A nanobody against a Bacteroidales lipocalin-like protein

The starting design was a 117-residue nanobody that sat across several strands and the adjoining loops of a lipocalin-like domain-containing protein from Bacteroidales.

Target: MVCMTWGCDKKWPINGNLDGYWQLMTVETKANGTKTDCHRMYMGIQLHMVELTDLGGNGYKSFFGEFSYDEDQDIVIIKNLKGKNATSDDGQLAAIPDLNPYGINAQETVFKVVKADGKALILESDYARLTLRSF

Starting nanobody: EVQLVESGGGLVQPGGSLRLSCVGSGRTDDIFFMGWYRQAPGQEPEFLARINYFGITNYADSVKGRFTISRDLAKSTVYLQMDYLKPEDTAVYYCNAMLATTFSDAWGQGTQVTVSS

Backbone model:
Amino acid sequence: MVCMTWGCDKKWPINGNLDGYWQLMTVETKANGTKTDCHRMYMGIQLHMVELTDLGGNGYKSFFGEFSYDEDQDIVIIKNLKGKNATSDDGQLAAIPDLNPYGINAQETVFKVVKADGKALILESDYARLTLRSF
Amino acid sequence: EVQLVESGGGLVQPGGSLRLSCVGSGRTDDIFFMGWYRQAPGQEPEFLARINYFGITNYADSVKGRFTISRDLAKSTVYLQMDYLKPEDTAVYYCNAMLATTFSDAWGQGTQVTVSS
């Protein structure tokens, strides 16, 4: 809900309802339709940054990378994913198989924003459909 | 643009403790995470700990259980509590921030920590 009075000082983040800390609930891969229920895995989004985190002891690695949202086309681009211990200038990108548990199979992934109402976030690429809940 | 200033380094005996501080200034609302690295002479920089915008922490295995990162958002400050210090912890400790608008790092000038009997 936005402010409904004149003179209200409201700031919209550049990502709208996408900014926040999200629990990744499911990953559904399109090639075979496999739907995986995720355990304590998260996507943090702020401005042009994204972080993918395994807090569930699943044995997955954690990453950060670039996030951009094109409001006009309602698409998200996630790219340049690196391991959690890297700096932005480190050249070592994440290995693709390590990203697969998060529903990502390429170094640059374009998602359509299927739903973003501040409580639920659904992102869909050619590879996978991700269902997230605000944490 | 973000500036980082470390403090709290010094000389301490083995088994002792130090608390490092890193104060951010400028566009601090742009910080996605802040953290600590250290570098001994002739060595590669070593990641120690990181805390992100949401309060999620990560630690290097070498310091897990001895070092604790925390923050004070109102002061744009991150702290590194270092307990049970060992001579091998001797290094220059650098504060680092990842900037969310530019996907780039900011670094402090470093603070020396020396652990010696």

Numbering runs sequentially along each chain and follows no antibody scheme. The nanobody's F32 and F33 in CDR1, with M98, A100 and F103 in CDR3, covered a patch around target M49 and F64. CDR2 reached target Y21, E51 and K84, while binder D105 and the framework aromatics Y37, F47 and W107 met the target loop running from K84 to D89.

All structures and binding outcomes here were computed, not measured. Each mutant was made from the best design so far, called the parent, and compared with it.

M98I, in CDR3, was predicted to boost binding and was carried forward. Isoleucine touched the same target residues as methionine had: M49, F64, T87 and S88. Nearby, binder F33 gained contact with target M49 and E51, so a more compact hydrophobic side chain may have let its neighbours settle closer.

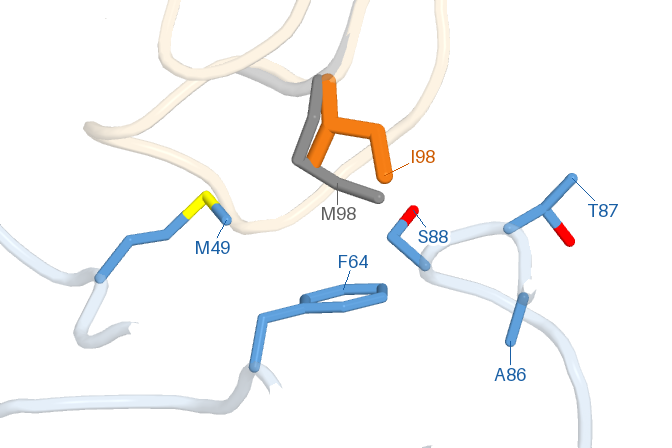
M98I beside target M49, F64, T87 and S88, with the old side chain gray, the new one orange and target residues blue. Here and below, any dashes link polar atoms that lie close in one sampled model; the discussion ignores those that don't recur across predictions.

With N58K, in CDR2, the modelled interaction got much weaker. Both side chains lay against target K84, but the change put one positive charge beside another, making repulsion the likely cause.

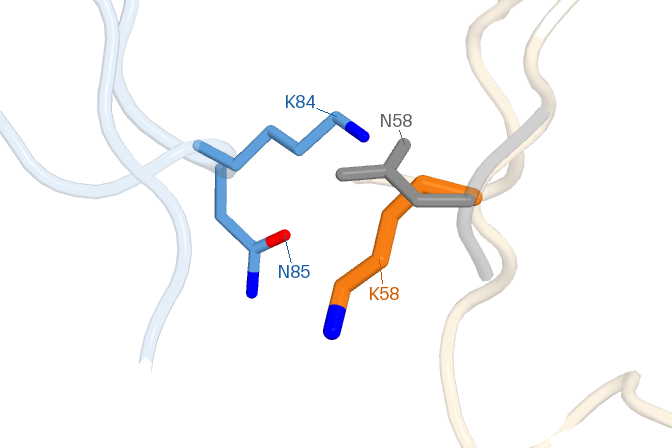
N58K with target K84 and N85.

The double mutant F32K and Y53N came out far behind in the prediction. In the parent, binder F32 rested on target Q46, M49 and E51, while binder Y53 lay against target G7, C8 and Q46 and hydrogen-bonded to the C8 backbone. The mutant could not be placed reliably. Losing both rings probably removed too much packing, though neither change could be blamed alone.

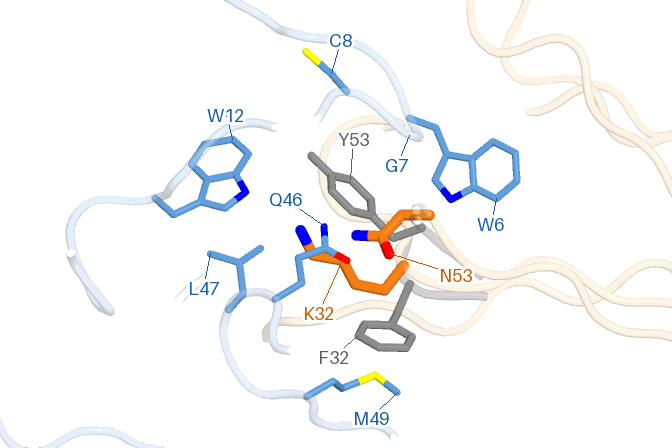
F32K and Y53N laid onto the parent's pose, near target G7, C8, Q46 and M49.

Together, I56L and L99V were computed to be unfavorable. Leucine at 56 kept target Y21 but lost L55, and valine at 99 gave up a glancing contact with target M49. Binder A100 and T101 also lost contact with target Q46 and L47, respectively, so the cost may have come partly from a shift in CDR3.

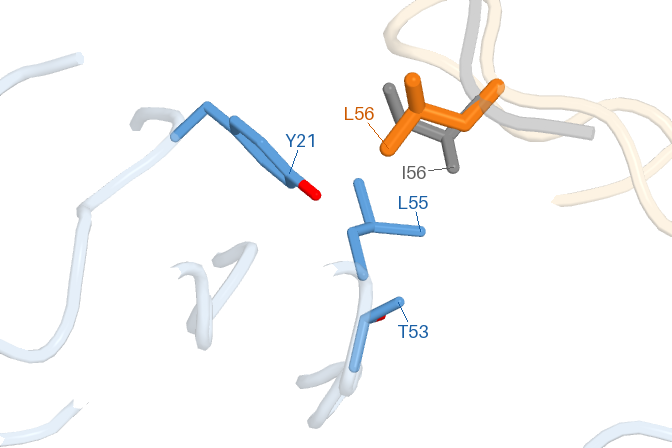
I56L with target Y21 and L55.

S104H, in CDR3, left predicted binding about the same and was not kept. The serine had only grazed target S88, whereas histidine hydrogen-bonded to target D89. Elsewhere, the backbone of binder D29 lost its bond to target Q46, which may have offset the gain.

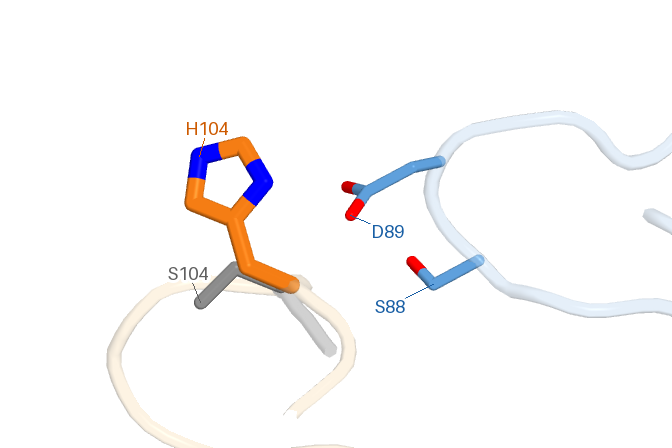
S104H with target S88 and D89.

The F32Q mutant was expected to be a much weaker binder. Glutamine still reached target Q46 and M49 but no longer E51, and binder A100 and F103 each lost some packing. A flexible amide seemed a poor substitute for a broad, flat ring on these strands.

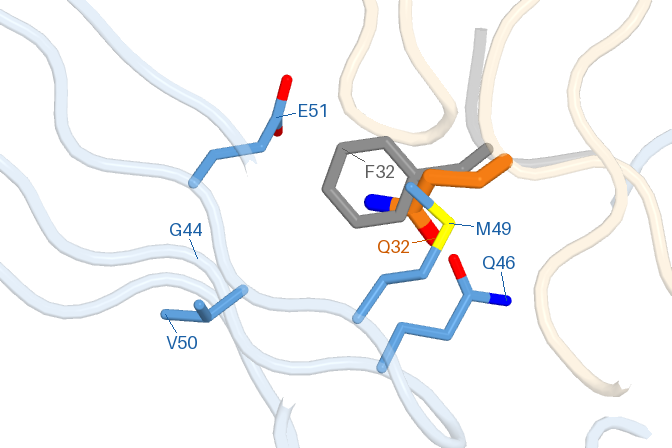
F32Q with target Q46, M49 and E51.

F32Y came out ahead in the prediction and joined M98I in the parent. Tyrosine preserved the ring's contacts with target Q46, M49 and E51 and added a hydrogen bond to E51. A hydroxyl suits a neighbouring carboxylate, and supplying one without sacrificing packing probably explained the gain. Binder N58 also picked up a hydrogen bond to target K84.

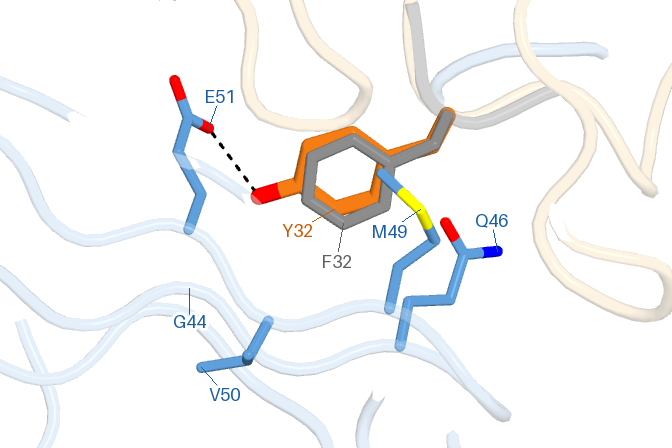
F32Y with target Q46, M49 and E51.

Next door, F33M was predicted to diminish binding sharply. The phenylalanine had spanned target M49, E51 and F64, whereas methionine reached only F64. Binder N58 and F103 lost contacts too, suggesting that this ring helped seat the surrounding loops.

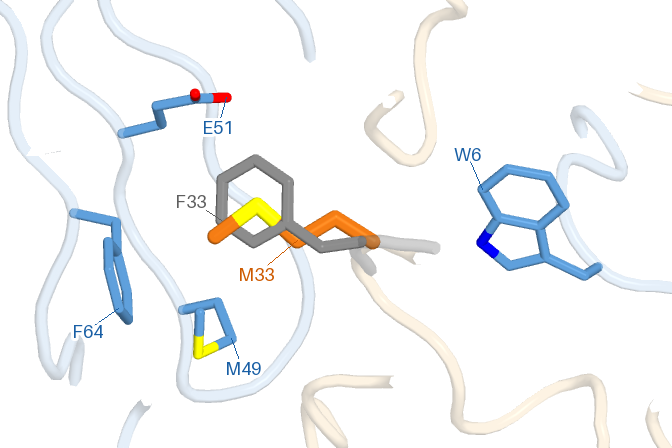
F33M with target M49, E51 and F64.

I56S made no appreciable difference to the modelled interaction, and the parent stayed. Isoleucine had rested on target Y21 and L55, while serine merely brushed Y21. That packing apparently contributed little, which made the lost L55 contact a doubtful explanation for the earlier I56L and L99V result.

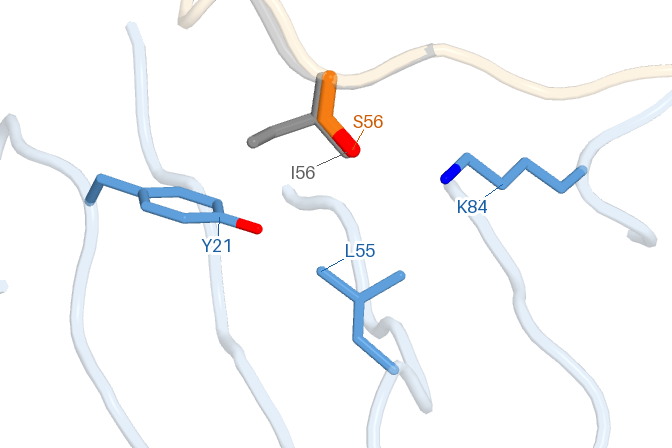
I56S with target Y21, L55 and K84.

S104R came out level in the prediction and was set aside. Arginine replaced serine's faint contact with target S88 with a salt bridge to target D89, but binder F33 and A100 lost their hold on target M49. As with histidine, reaching D89 brought no net benefit, perhaps because other contacts gave way.

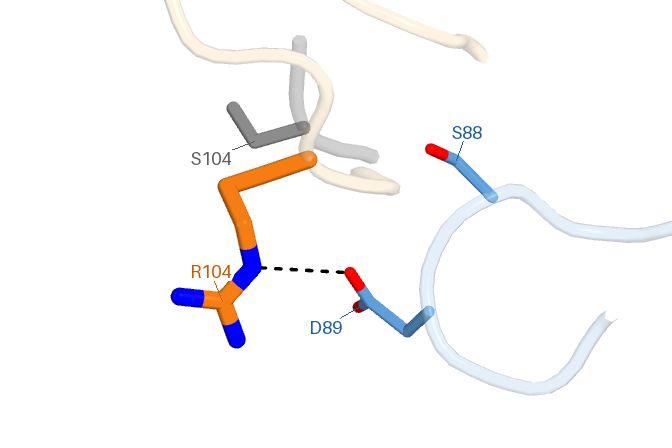
S104R with target S88 and D89.

The modelled interaction got weaker with Y32N. Asparagine stayed against target Q46 and M49, hydrogen-bonding to Q46 and, through its backbone, to target W6. These bonds apparently could not make up for the tyrosine's packing and hydrogen bond with target E51.

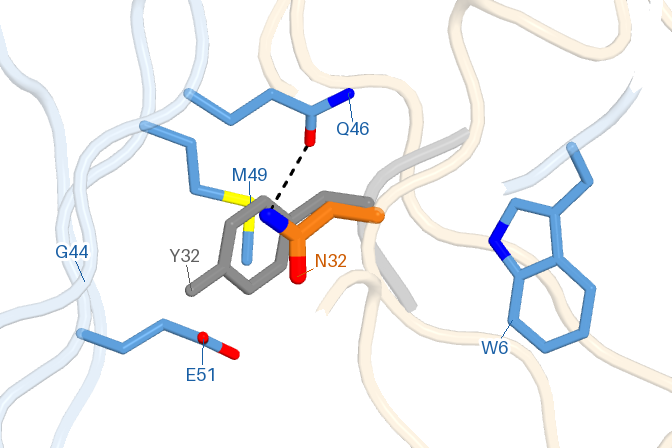
Y32N with target W6, Q46, M49 and E51.

Combining Y32S with I56T was computed to be strongly unfavorable. Serine at 32 bonded to target Q46 and touched M49 but lost E51, while threonine at 56 lost target L55 and scarcely reached Y21. Since a small polar residue had been tolerated at 56, the missing ring at 32 was the likelier cause.

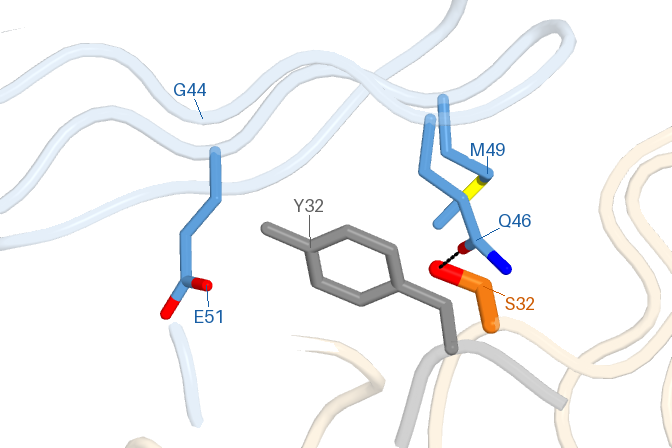
Y32S with target Q46, M49 and E51.

The mutant carrying N58D and F103N was expected to bind about as well as the parent and was not adopted. Aspartate at 58 traded hydrogen bonds to target K84 and N85 for a salt bridge with K84. Asparagine at 103 kept target M49 and E66 and bonded to the H48 backbone, but lost packing against F64, G65, K82 and S88. A gain at one site may have cancelled a loss at the other.

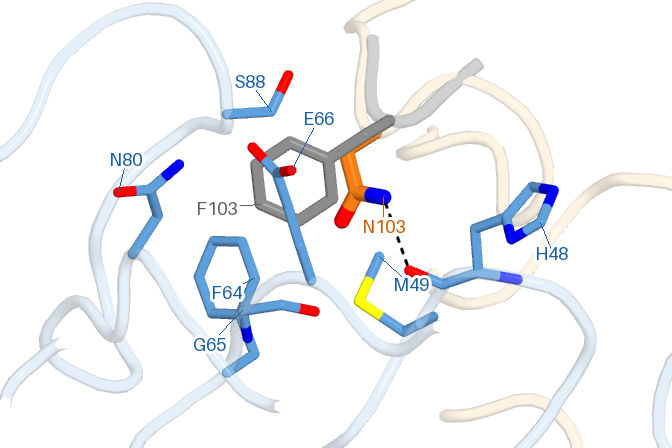
F103N with target H48, M49, F64 and E66.

Y32K fell far behind the parent in the prediction. No trustworthy pose emerged, so the lysine's contacts were unknown. A positive charge might have seemed a match for target E51, but this was again consistent with a need for an aromatic ring over target Q46, M49 and E51.

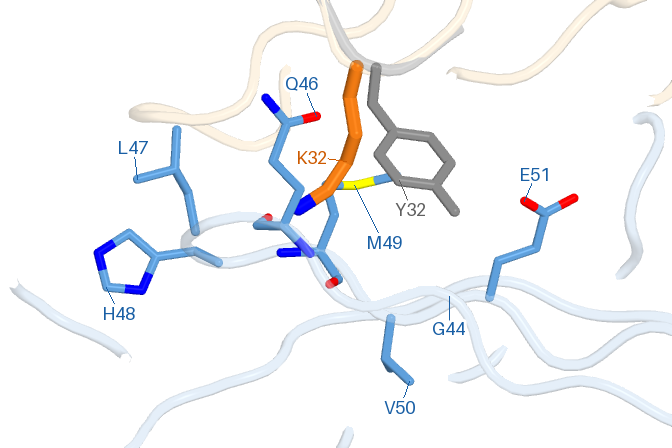
Y32K laid onto the parent's pose, near target Q46, M49 and E51.

With F54I and N58D together in CDR2, the modelled interaction got stronger, and both changes were carried forward. Isoleucine at 54 retained target Y21 while giving up G20 and G44, and aspartate at 58 again formed a salt bridge with target K84. Charge pairing was a plausible reason, given how lysine had fared at 58, but neither change was tested alone.

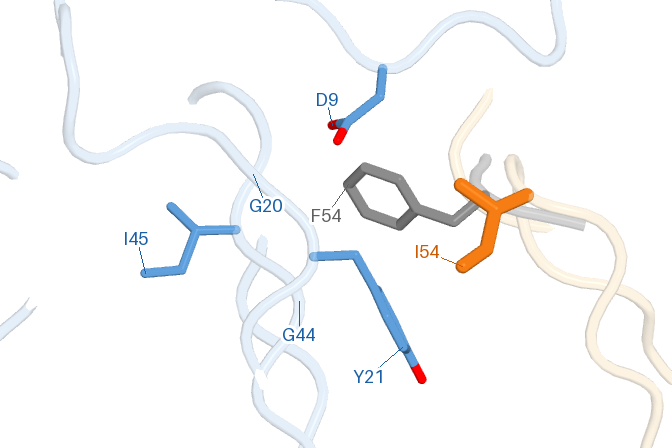
F54I with target G20, Y21 and G44.

Y53T with F103D was predicted to diminish binding greatly, and the model found no dependable placement. In the parent, binder Y53 touched target C8, D9 and Q46 and hydrogen-bonded to D9, while binder F103 covered target M49, F64, G65, E66 and S88. Removing both rings may have been costly, as may putting a carboxylate near target E66.

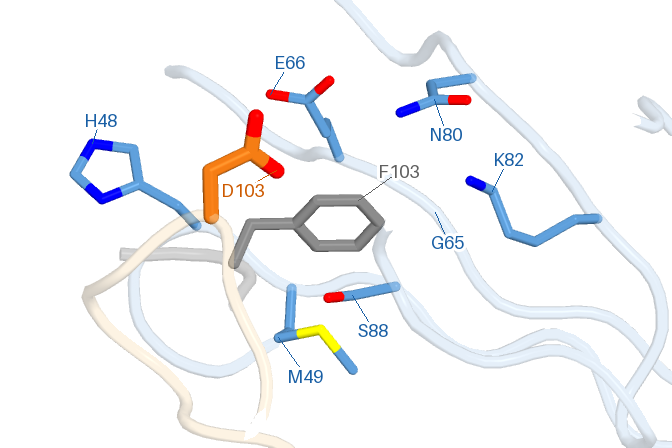
F103D laid onto the parent's pose, near target M49, G65, E66 and S88.

I98L was computed to be roughly neutral, so isoleucine stayed. In this parent it touched target M49 and F64, whereas leucine touched F64 and S88. Either branched hydrophobic side chain seemed to fill the space adequately.

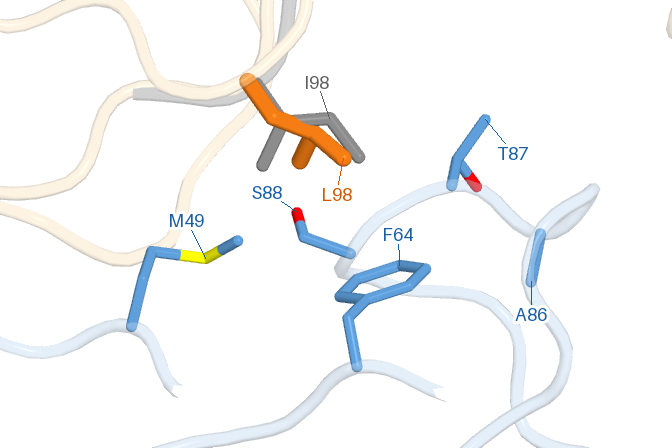
I98L with target M49, F64 and S88.

D29H paired with D105Q gave a mutant expected to be a far weaker binder. Histidine at 29 lay against target W12, giving up the aspartate's contact with target T5 and salt bridge to K10. Glutamine at 105 bonded to target D89 but lost the packing on T87 and S88 and the hydrogen bonds to S88. Relieving the like-charge pairing with target D89 apparently did not repay these losses, though each change's share was unresolved.

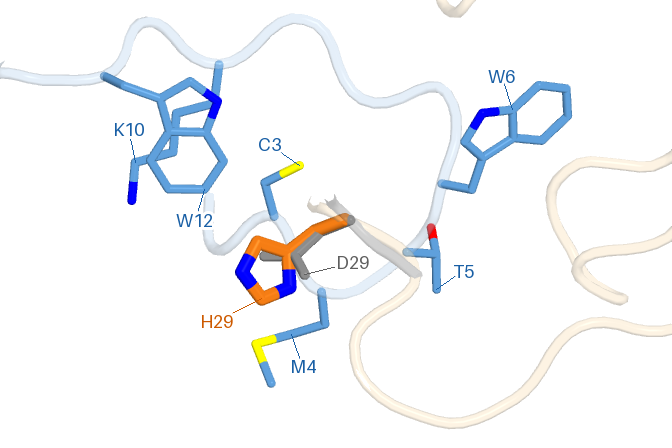
D29H with target T5, K10 and W12.

The best design overall carried F32Y, F54I, N58D and M98I. It came out far ahead of the starting nanobody in the prediction, with a confidently modelled interface.

Final nanobody: EVQLVESGGGLVQPGGSLRLSCVGSGRTDDIYFMGWYRQAPGQEPEFLARINYIGITDYADSVKGRFTISRDLAKSTVYLQMDYLKPEDTAVYYCNAILATTFSDAWGQGTQVTVSS

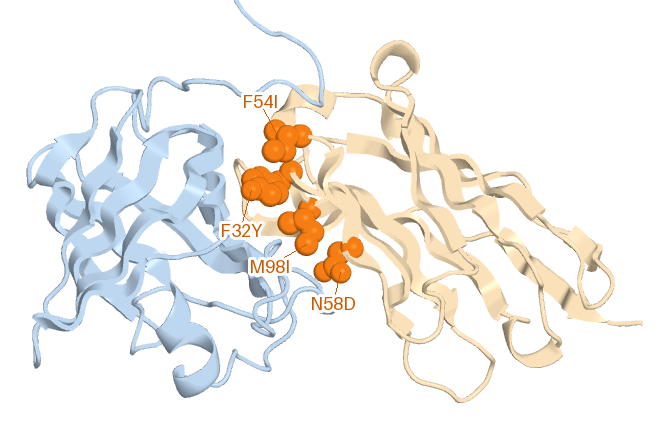
The final complex, with the target pale blue, the binder pale orange and side chains that differ from the start as orange spheres.

Above all, the predictions favored aromatic cover over target M49, E51 and F64. Binder position 32 did best with tyrosine, which both packed and hydrogen-bonded to target E51, and position 33 preferred phenylalanine to methionine. A branched hydrophobic residue suited binder position 98. Opposite target K84, the favored design had aspartate at 58, alongside isoleucine at 54. Binder D29, Y53, F103 and D105 looked worth keeping, although that evidence came only from paired changes, and asparagine at 103 was tolerated in one pair.

The things to avoid, by these predictions, were a non-aromatic residue at binder position 32, loss of the ring at 33, and a positive charge at 58. Binder position 56 tolerated serine, and reaching from 104 to target D89 gained nothing. The added hydrogen bond that most clearly helped predicted binding was the one that left the aromatic packing intact.